# An antibody Fv against a DUF551 domain-containing protein

The target is a DUF551 domain-containing protein, or one domain of it: MTTDNWIKVEEKLPNENETVWITNGKGWVALGCLAYVEDGYLWGISNGEIYPKDGKIMTEVDLEEELDVKFWHSVPDIPKILKQTTQDDNTR

The starting Fv, numbered sequentially along each chain: VH: QVQLVESGPALVKPTQTLTLTCSFSGFSFSASRITISWIRQPPGKALEWLALILSERFKLYSSSLKTRLTISKDTSKSQVVLTMTNMDPVDTATYYCARVTYDVALDTFFLSLWGRGTLVTVSS VL: QPVLTQPPSASGTPGQRVTISCSGSSSNIGSNGVSWYQQVPGTAPKLLIYGNSTRRSGVPDRFSGSKSATSASLAISGLQSEDEADYYCAALDGPRSLATVFGGGTKLTVL

Predicted starting complex, target first:
Amino acid sequence: MTTDNWIKVEEKLPNENETVWITNGKGWVALGCLAYVEDGYLWGISNGEIYPKDGKIMTEVDLEEELDVKFWHSVPDIPKILKQTTQDDNTR
Amino acid sequence: QVQLVESGPALVKPTQTLTLTCSFSGFSFSASRITISWIRQPPGKALEWLALILSERFKLYSSSLKTRLTISKDTSKSQVVLTMTNMDPVDTATYYCARVTYDVALDTFFLSLWGRGTLVTVSS
Amino acid sequence: QPVLTQPPSASGTPGQRVTISCSGSSSNIGSNGVSWYQQVPGTAPKLLIYGNSTRRSGVPDRFSGSKSATSASLAISGLQSEDEADYYCAALDGPRSLATVFGGGTKLTVL
């Protein structure tokens, strides 16, 4: 029995423009997102550029049409220590 | 280092087909994950977007040029190929490939990395 | 003809502040983030600003961007001789499009 709280994509999709954990349930786990482009949704996988914004963890992604995402999980808010910094970040 | 490099002929005759290759290297992840746009710039003139490929099933073309353009991706060679038919002297330009990146927080796309460009002259 | 309108030229002296405008429509700039590219003569374009106002890593903080309705602006404060270049704005051409539209470019001269 497992209680890992990962959500099956066939049951529910994450919100648009939200950073989430994604996995195929087999061999990889990554940060990613679901993006709405043209006529549908595509999964994006983090390219490693990860940063805090407005209390949340954000990332740049590469979109991939055939990315095999089976499960996703929410990402916690940023740690309290990062929330104590200035919030006006126009630099990468 | 992460790089994009364009290659192709420097000289093409009118009516011929141009084939350009964008080679990418230095990435720590699968080449299938790289979205590429092609942009051209005639000498002394503005940038013009030509095409984009995300996957073999997701491609976009400039509406004015779409009948002349074909884009494809070969992930085994880490390459994207652009073909442009029926070349004309007005197509003389530097051709660039660029990586298209999406930022989740900003919900925006941008051209994060550009190749050095390759000059193609169309002349008799 | 470029979809986004920029002045063809701009100039300033070292230390001054210069702005470069970019005018579009509700379907491009009005619906999408604006990016700005610097092209030093003889070189490829380089990303400066994306998402209207976010600087790419390594870009000096004297470069800043903003957007209001269907127009965008790039500002360069403390102008330096190495800022002499062509500057292009870009945006997606529609609210769900991945097709890019560019401005006509602005040649910045540092006097």

All structures and binding effects described here are computed predictions, not laboratory measurements.

## Heavy CDR1 and CDR3

The starting Fv is the first parent, and heavy R33Y leaves its predicted binding about unchanged. Heavy Arg33 rests against target Ile45 and forms a salt bridge with target Glu64. Tyrosine gives up the charge but lies against both residues and target Leu67, so added packing may offset the lost bridge. Only favored variants replace the parent, and arginine stays.

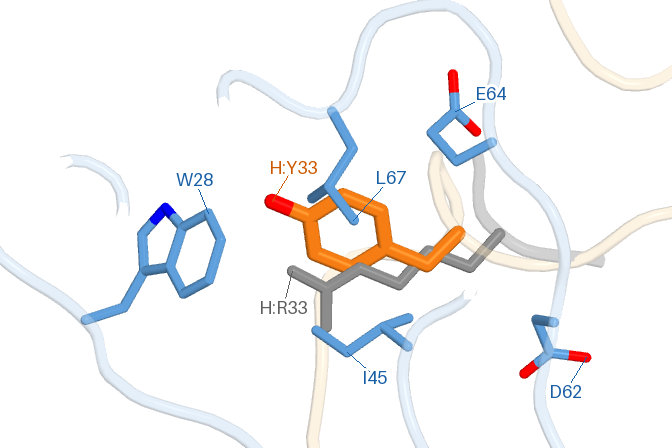
Heavy R33Y near target Ile45, Glu64 and Leu67, with the old side chain gray, the new one orange and target residues blue. Throughout, dashed lines are the polar contacts of just the one model drawn; only those that persist from model to model count as bonds in the text.

Heavy R99K with heavy V104Y is strongly disfavored by the calculation. In the parent, heavy Arg99 pairs with target Asp62, while heavy Val104 nestles among target Asn17, Glu18, Cys33, Met58 and Thr59, bonding backbone to backbone with Thr59. The variant cannot be placed reliably on the target, so its contacts are unknown. Tyrosine may be too bulky for this pocket, but either replacement could be responsible.

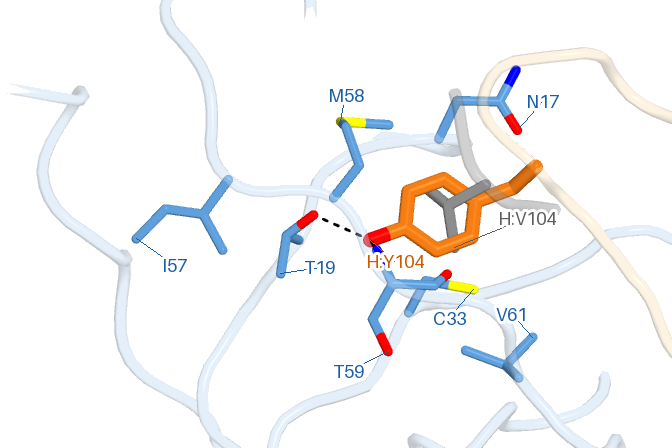
Heavy V104Y among target Asn17, Cys33, Met58 and Thr59.

## In and around light CDR2

Light S53D, in CDR2, is expected to make little difference. Serine and aspartate both merely graze target Asn90, suggesting that the new charge has nothing to engage.

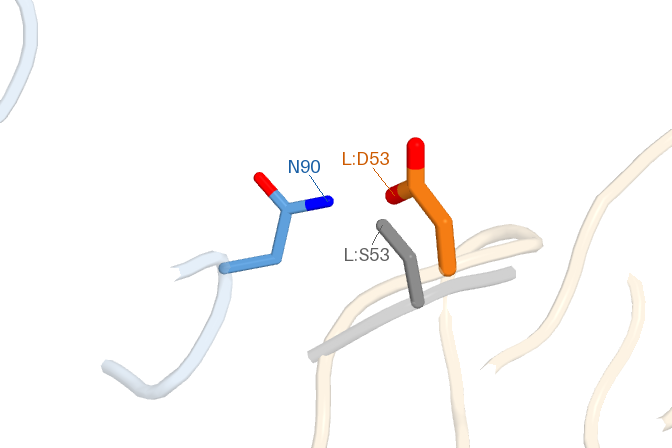
Light S53D beside target Asn90.

Pairing heavy D103N in CDR3 with light Y50M in the framework is also neutral in the calculation. Heavy Asp103 hydrogen-bonds to target Tyr51 but sits near the like charge of target Glu60. Asparagine, an uncharged hydrogen-bond donor, bonds to both. Meanwhile, methionine loses the bond from light Tyr50 to target Arg92. A gain and a loss may cancel, and neither replacement is kept.

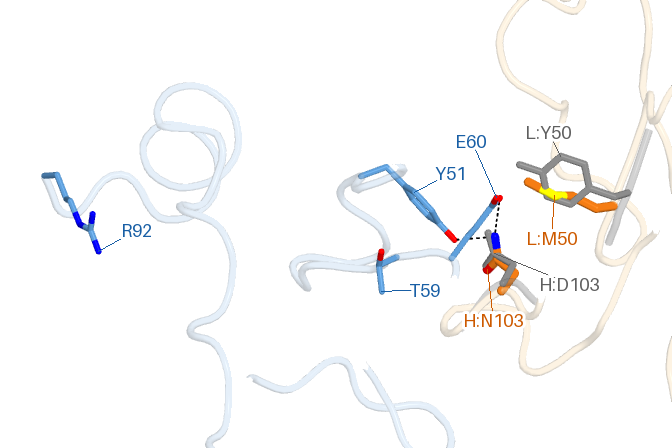
Heavy D103N and light Y50M with target Tyr51, Glu60 and Arg92.

## Heavy CDR2 and CDR3

Together, heavy F58N and L60D in CDR2 are expected to hurt badly. Heavy Phe58 covers target Val37, Glu38 and Leu42, a patch that the smaller, polar asparagine hardly reaches. Heavy Leu60 leans on target Glu38, and aspartate there brings negative charges together. Lost packing and repulsion are both plausible causes.

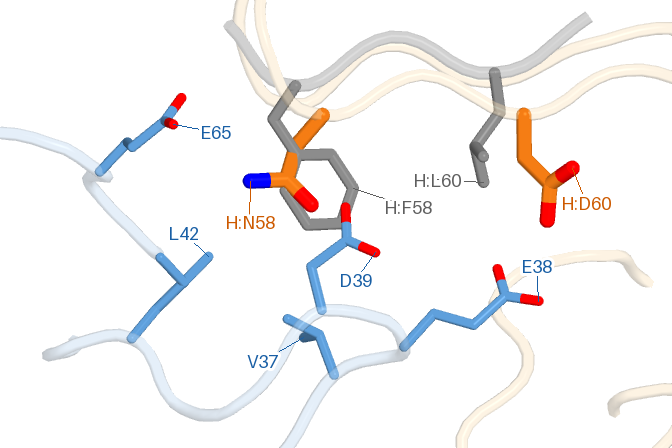
Heavy F58N and L60D facing target Val37, Glu38 and Leu42.

Heavy V100L with L106S, both in CDR3, is favored by the calculation and becomes the parent. Heavy position 100 only brushes target Asp62 with either side chain. Heavy Leu106 skims target Lys53, whereas serine has no lasting contact. Nearby, heavy Val104 gains a backbone hydrogen bond to target Asn17. The loop may settle differently, but the replaced residues' own contacts do not explain the gain.

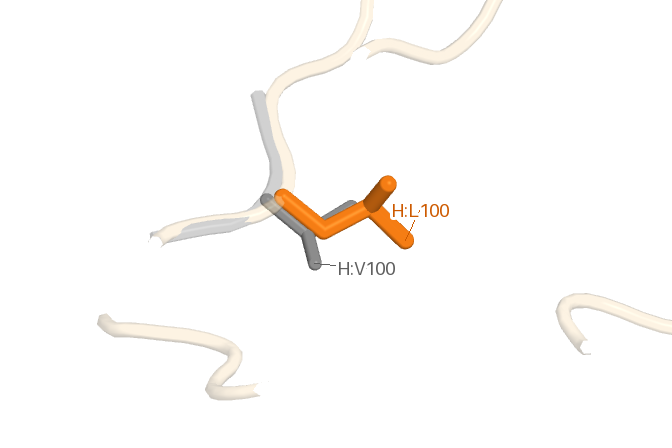
Heavy V100L, with no target residue close enough to draw.

On this new parent, heavy V104S is strongly disfavored. Serine keeps the backbone pairing with target Thr59 and adds hydrogen bonds to target Thr19 and the Thr59 backbone. However, it loses valine's packing against target Glu18, Met58 and Thr59, along with the backbone bond to Asn17. A hydroxyl must shed water to enter a pocket, so its new bonds probably cannot repay the lost fit.

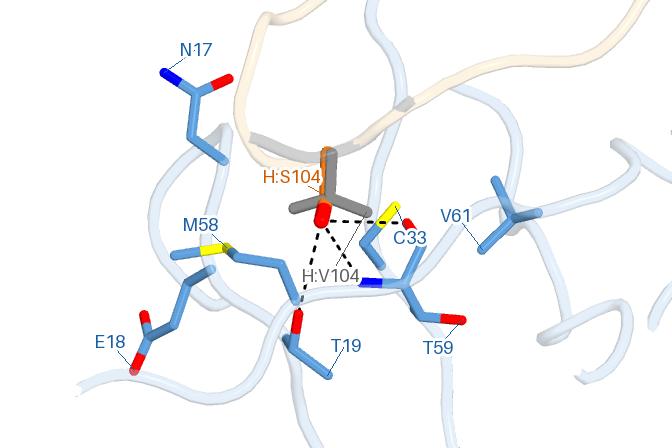
Heavy V104S with target Asn17, Thr19, Met58 and Thr59.

For heavy L54A in CDR2 plus heavy F110G in CDR3, the calculation is again strongly unfavorable. Heavy Leu54 lies along target Leu63, Glu64 and Glu65, which alanine no longer reaches. Heavy Phe110 has only a glancing contact with target Glu60, and glycine loses even that. The missing leucine packing is a likely cost, though glycine could also loosen CDR3.

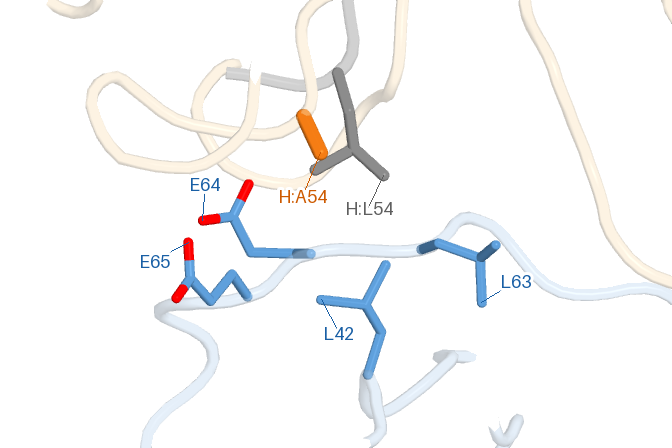
Heavy L54A opposite target Leu42, Leu63, Glu64 and Glu65.

Heavy R57I combined with heavy V104L is expected to hurt. In CDR2, heavy Arg57 forms salt bridges with target Glu65 and Glu66, while isoleucine simply rests against Glu65. Heavy Leu104 retains the backbone pairing but trades packing with target Glu18 and Thr59 for Thr19. The cost could come from the lost charge, the altered pocket fit or both.

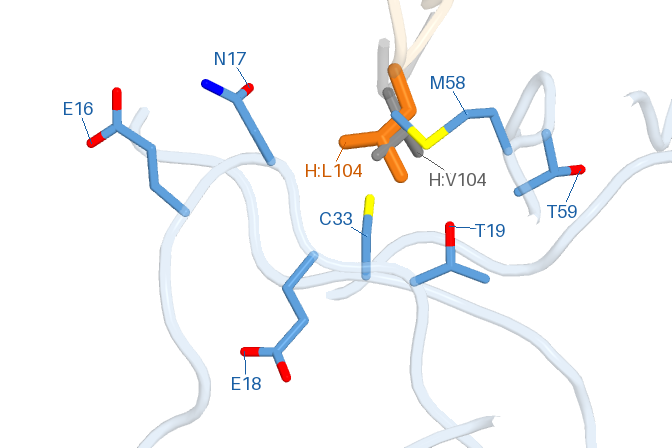
Heavy V104L surrounded by target Asn17, Thr19, Cys33 and Met58.

The CDR3 pair heavy R99L and D103S is disfavored by a wide margin. Leucine cannot reproduce the salt bridge from heavy Arg99 to target Asp62, and serine loses the hydrogen bond from heavy Asp103 to target Tyr51. Because these polar links disappear together, their separate costs are unknown.

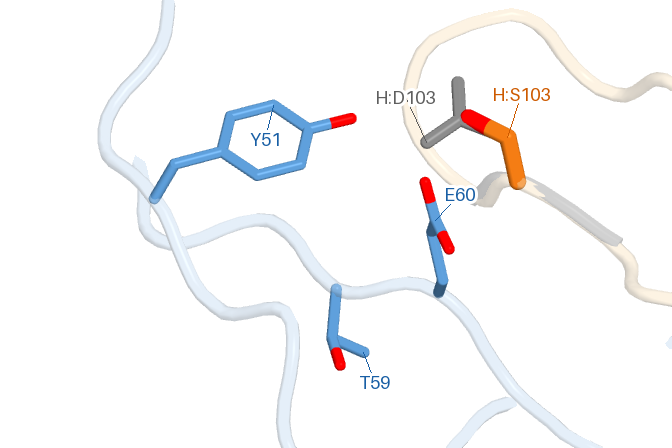
Heavy D103S near target Tyr51, Thr59 and Glu60.

Heavy R57H is expected neither to help nor to hurt. Histidine makes only marginal contact with target Glu65 and Glu66, so arginine's salt bridges appear dispensable. This points toward V104L as the trouble in the R57I variant, although isoleucine and histidine need not behave alike.

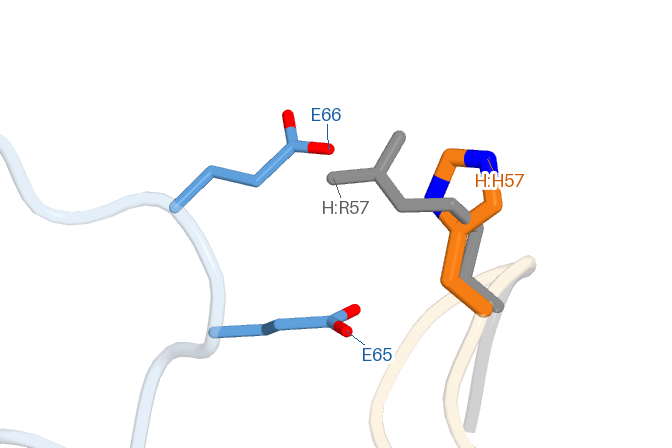
Heavy R57H beside target Glu65 and Glu66.

On its own, heavy D103A is expected to hurt greatly. Alanine removes the like charge near target Glu60, but also the hydrogen bond to target Tyr51, and neighboring heavy Val104 loses its backbone bond to target Asn17. The Tyr51 bond seems to outweigh any repulsion, which fits both the neutral asparagine variant that keeps it and the disfavored serine variant that loses it.

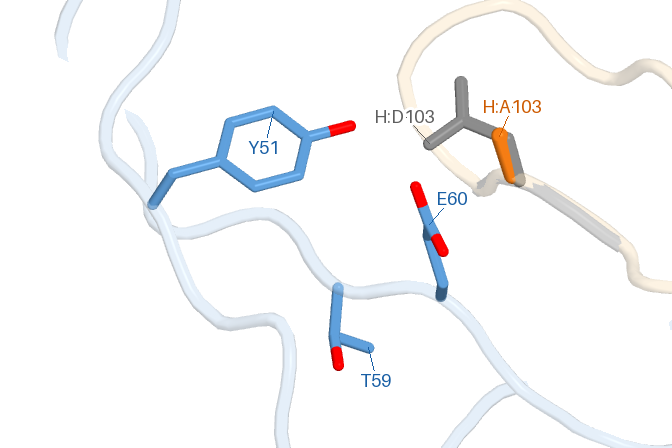
Heavy D103A with target Tyr51, Thr59 and Glu60.

When heavy D103N accompanies heavy D107N, the variant is strongly disfavored. Heavy Asn103 again bonds to target Tyr51 and Glu60, while heavy Asn107 exchanges a like charge near target Glu16 for contact with target Asn17. These changes look benign and do not explain the result, although heavy Val104 again loses its bond to Asn17. The earlier tolerance of D103N casts suspicion on D107N or on removing both charges, but that variant has a different parent and partner replacement.

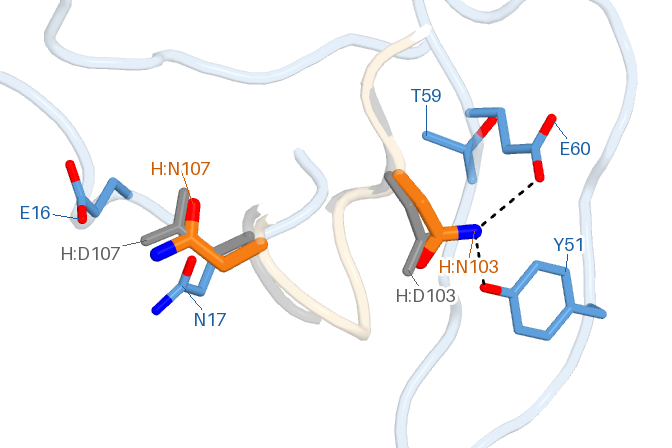
Heavy D103N and D107N with target Glu16, Asn17, Tyr51 and Glu60.

## Across the heavy-chain loops

The calculation is indifferent to heavy F29L. Heavy Phe29, in CDR1, only just reaches target Asp62, and leucine makes no persistent contact, so there is apparently little to lose.

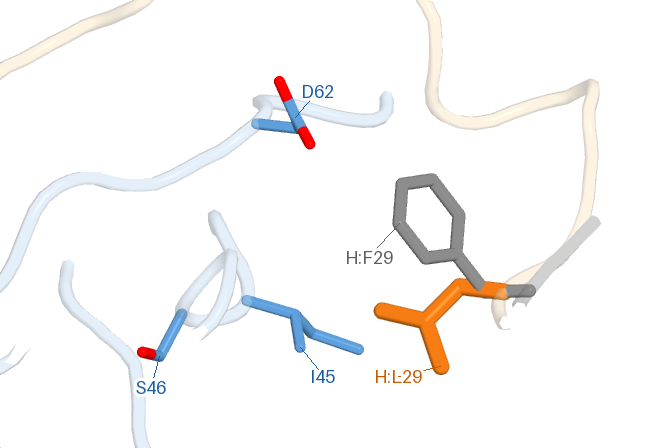
Heavy F29L near target Ile45, Ser46 and Asp62.

Heavy Y102K, in CDR3, is expected to help and is carried forward. Tyrosine lies against target Cys33, Ala35 and Val61, and pairs its backbone with that of Val61. Lysine keeps all of this except the Ala35 contact, and adds hydrogen bonds to the backbones of target Glu16 and Leu34. Its hydrocarbon stem probably stands in for the ring while its charged tip satisfies carbonyl oxygens.

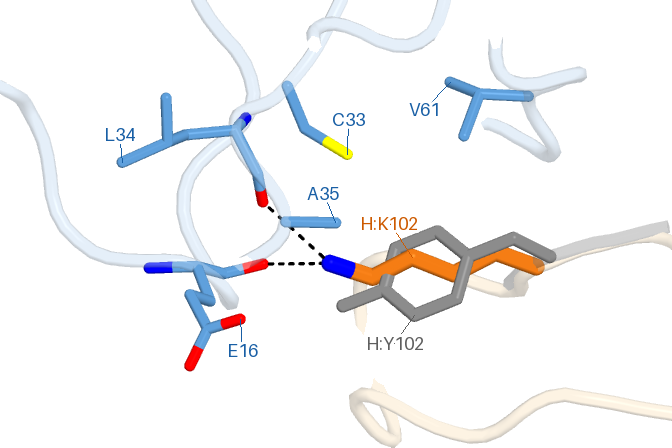
Heavy Y102K among target Glu16, Cys33, Leu34 and Val61.

Heavy L54M with heavy V104M is strongly disfavored against the updated parent. Heavy Met54 keeps leucine's contacts and adds target Leu42. Heavy Met104 gains target Thr19 and Val61 but loses Met58, while heavy Lys102 loses its bond to target Glu16 and its packing with Cys33. The longer side chain at 104 may crowd the lysine, although neither replacement is tested alone.

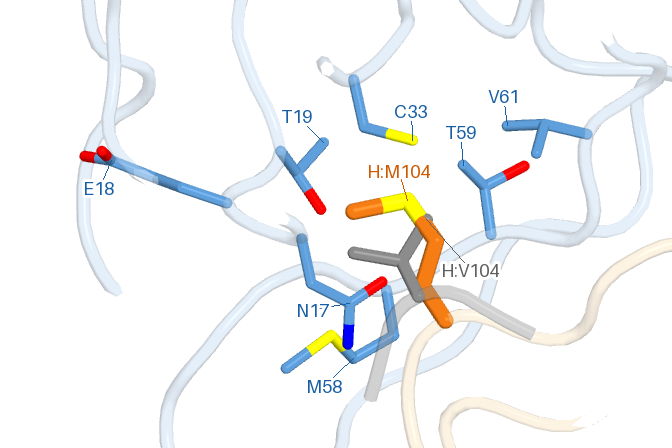
Heavy V104M with target Thr19, Cys33, Met58 and Val61.

With heavy F58L, predicted binding stays about level and the parent is retained. Leucine only brushes target Val37 and Leu42, where phenylalanine sits snugly. Close packing here therefore seems optional, and the earlier F58N and L60D penalty more likely reflects the polarity or charge introduced.

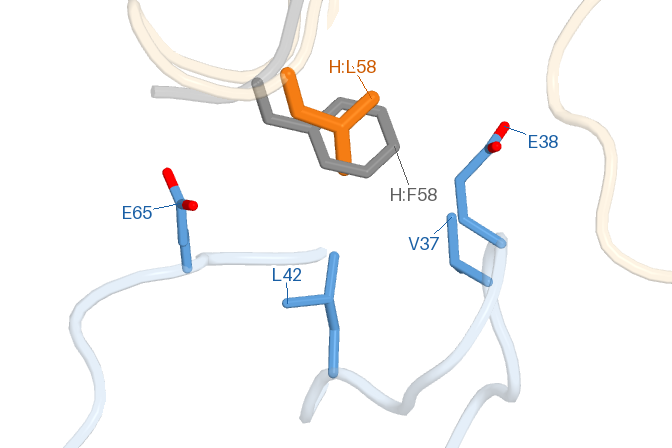
Heavy F58L facing target Val37, Glu38 and Leu42.

## The whole interface

The best design carries heavy V100L, Y102K and L106S, and the calculation strongly favors it over the start, with a confidently predicted interface.

Its sequence is: VH: QVQLVESGPALVKPTQTLTLTCSFSGFSFSASRITISWIRQPPGKALEWLALILSERFKLYSSSLKTRLTISKDTSKSQVVLTMTNMDPVDTATYYCARLTKDVASDTFFLSLWGRGTLVTVSS VL: QPVLTQPPSASGTPGQRVTISCSGSSSNIGSNGVSWYQQVPGTAPKLLIYGNSTRRSGVPDRFSGSKSATSASLAISGLQSEDEADYYCAALDGPRSLATVFGGGTKLTVL

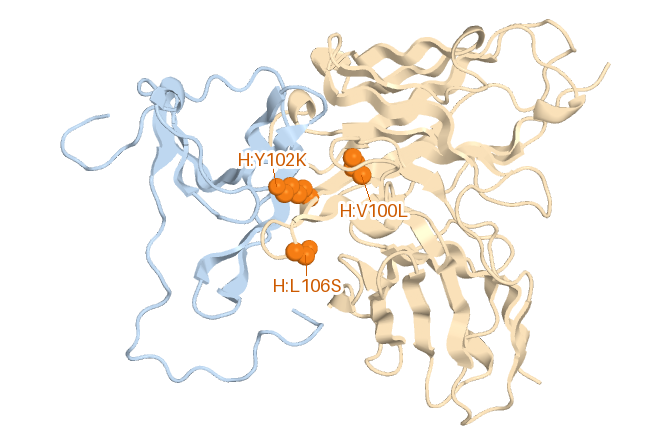
The final complex, with the target pale blue, the binder pale orange and side chains that differ from the start as orange spheres.

The predictions favor an interface built around heavy CDR3. At heavy 104 they prefer compact, nonpolar valine against target Cys33, Met58 and Thr59. Serine is disfavored there, as is every variant with a larger residue, though each of those carries a second replacement. Heavy 103 appears to need a side chain that hydrogen-bonds to target Tyr51, and heavy 102 does better with lysine, which both packs and reaches the target backbone. Heavy Leu100 and Ser106 are favored as a pair.

Paired replacements suggest, less firmly, keeping heavy Arg99 opposite target Asp62, heavy Leu54 along target Leu63 to Glu65, and heavy Asp107 and Phe110. Heavy positions 29, 33, 57 and 58 and light position 53 each tolerate a replacement, though 58 is probably best kept hydrophobic. The predictions argue against placing an acid beside target Glu38, and against removing a CDR3 aspartate merely because a target glutamate lies nearby.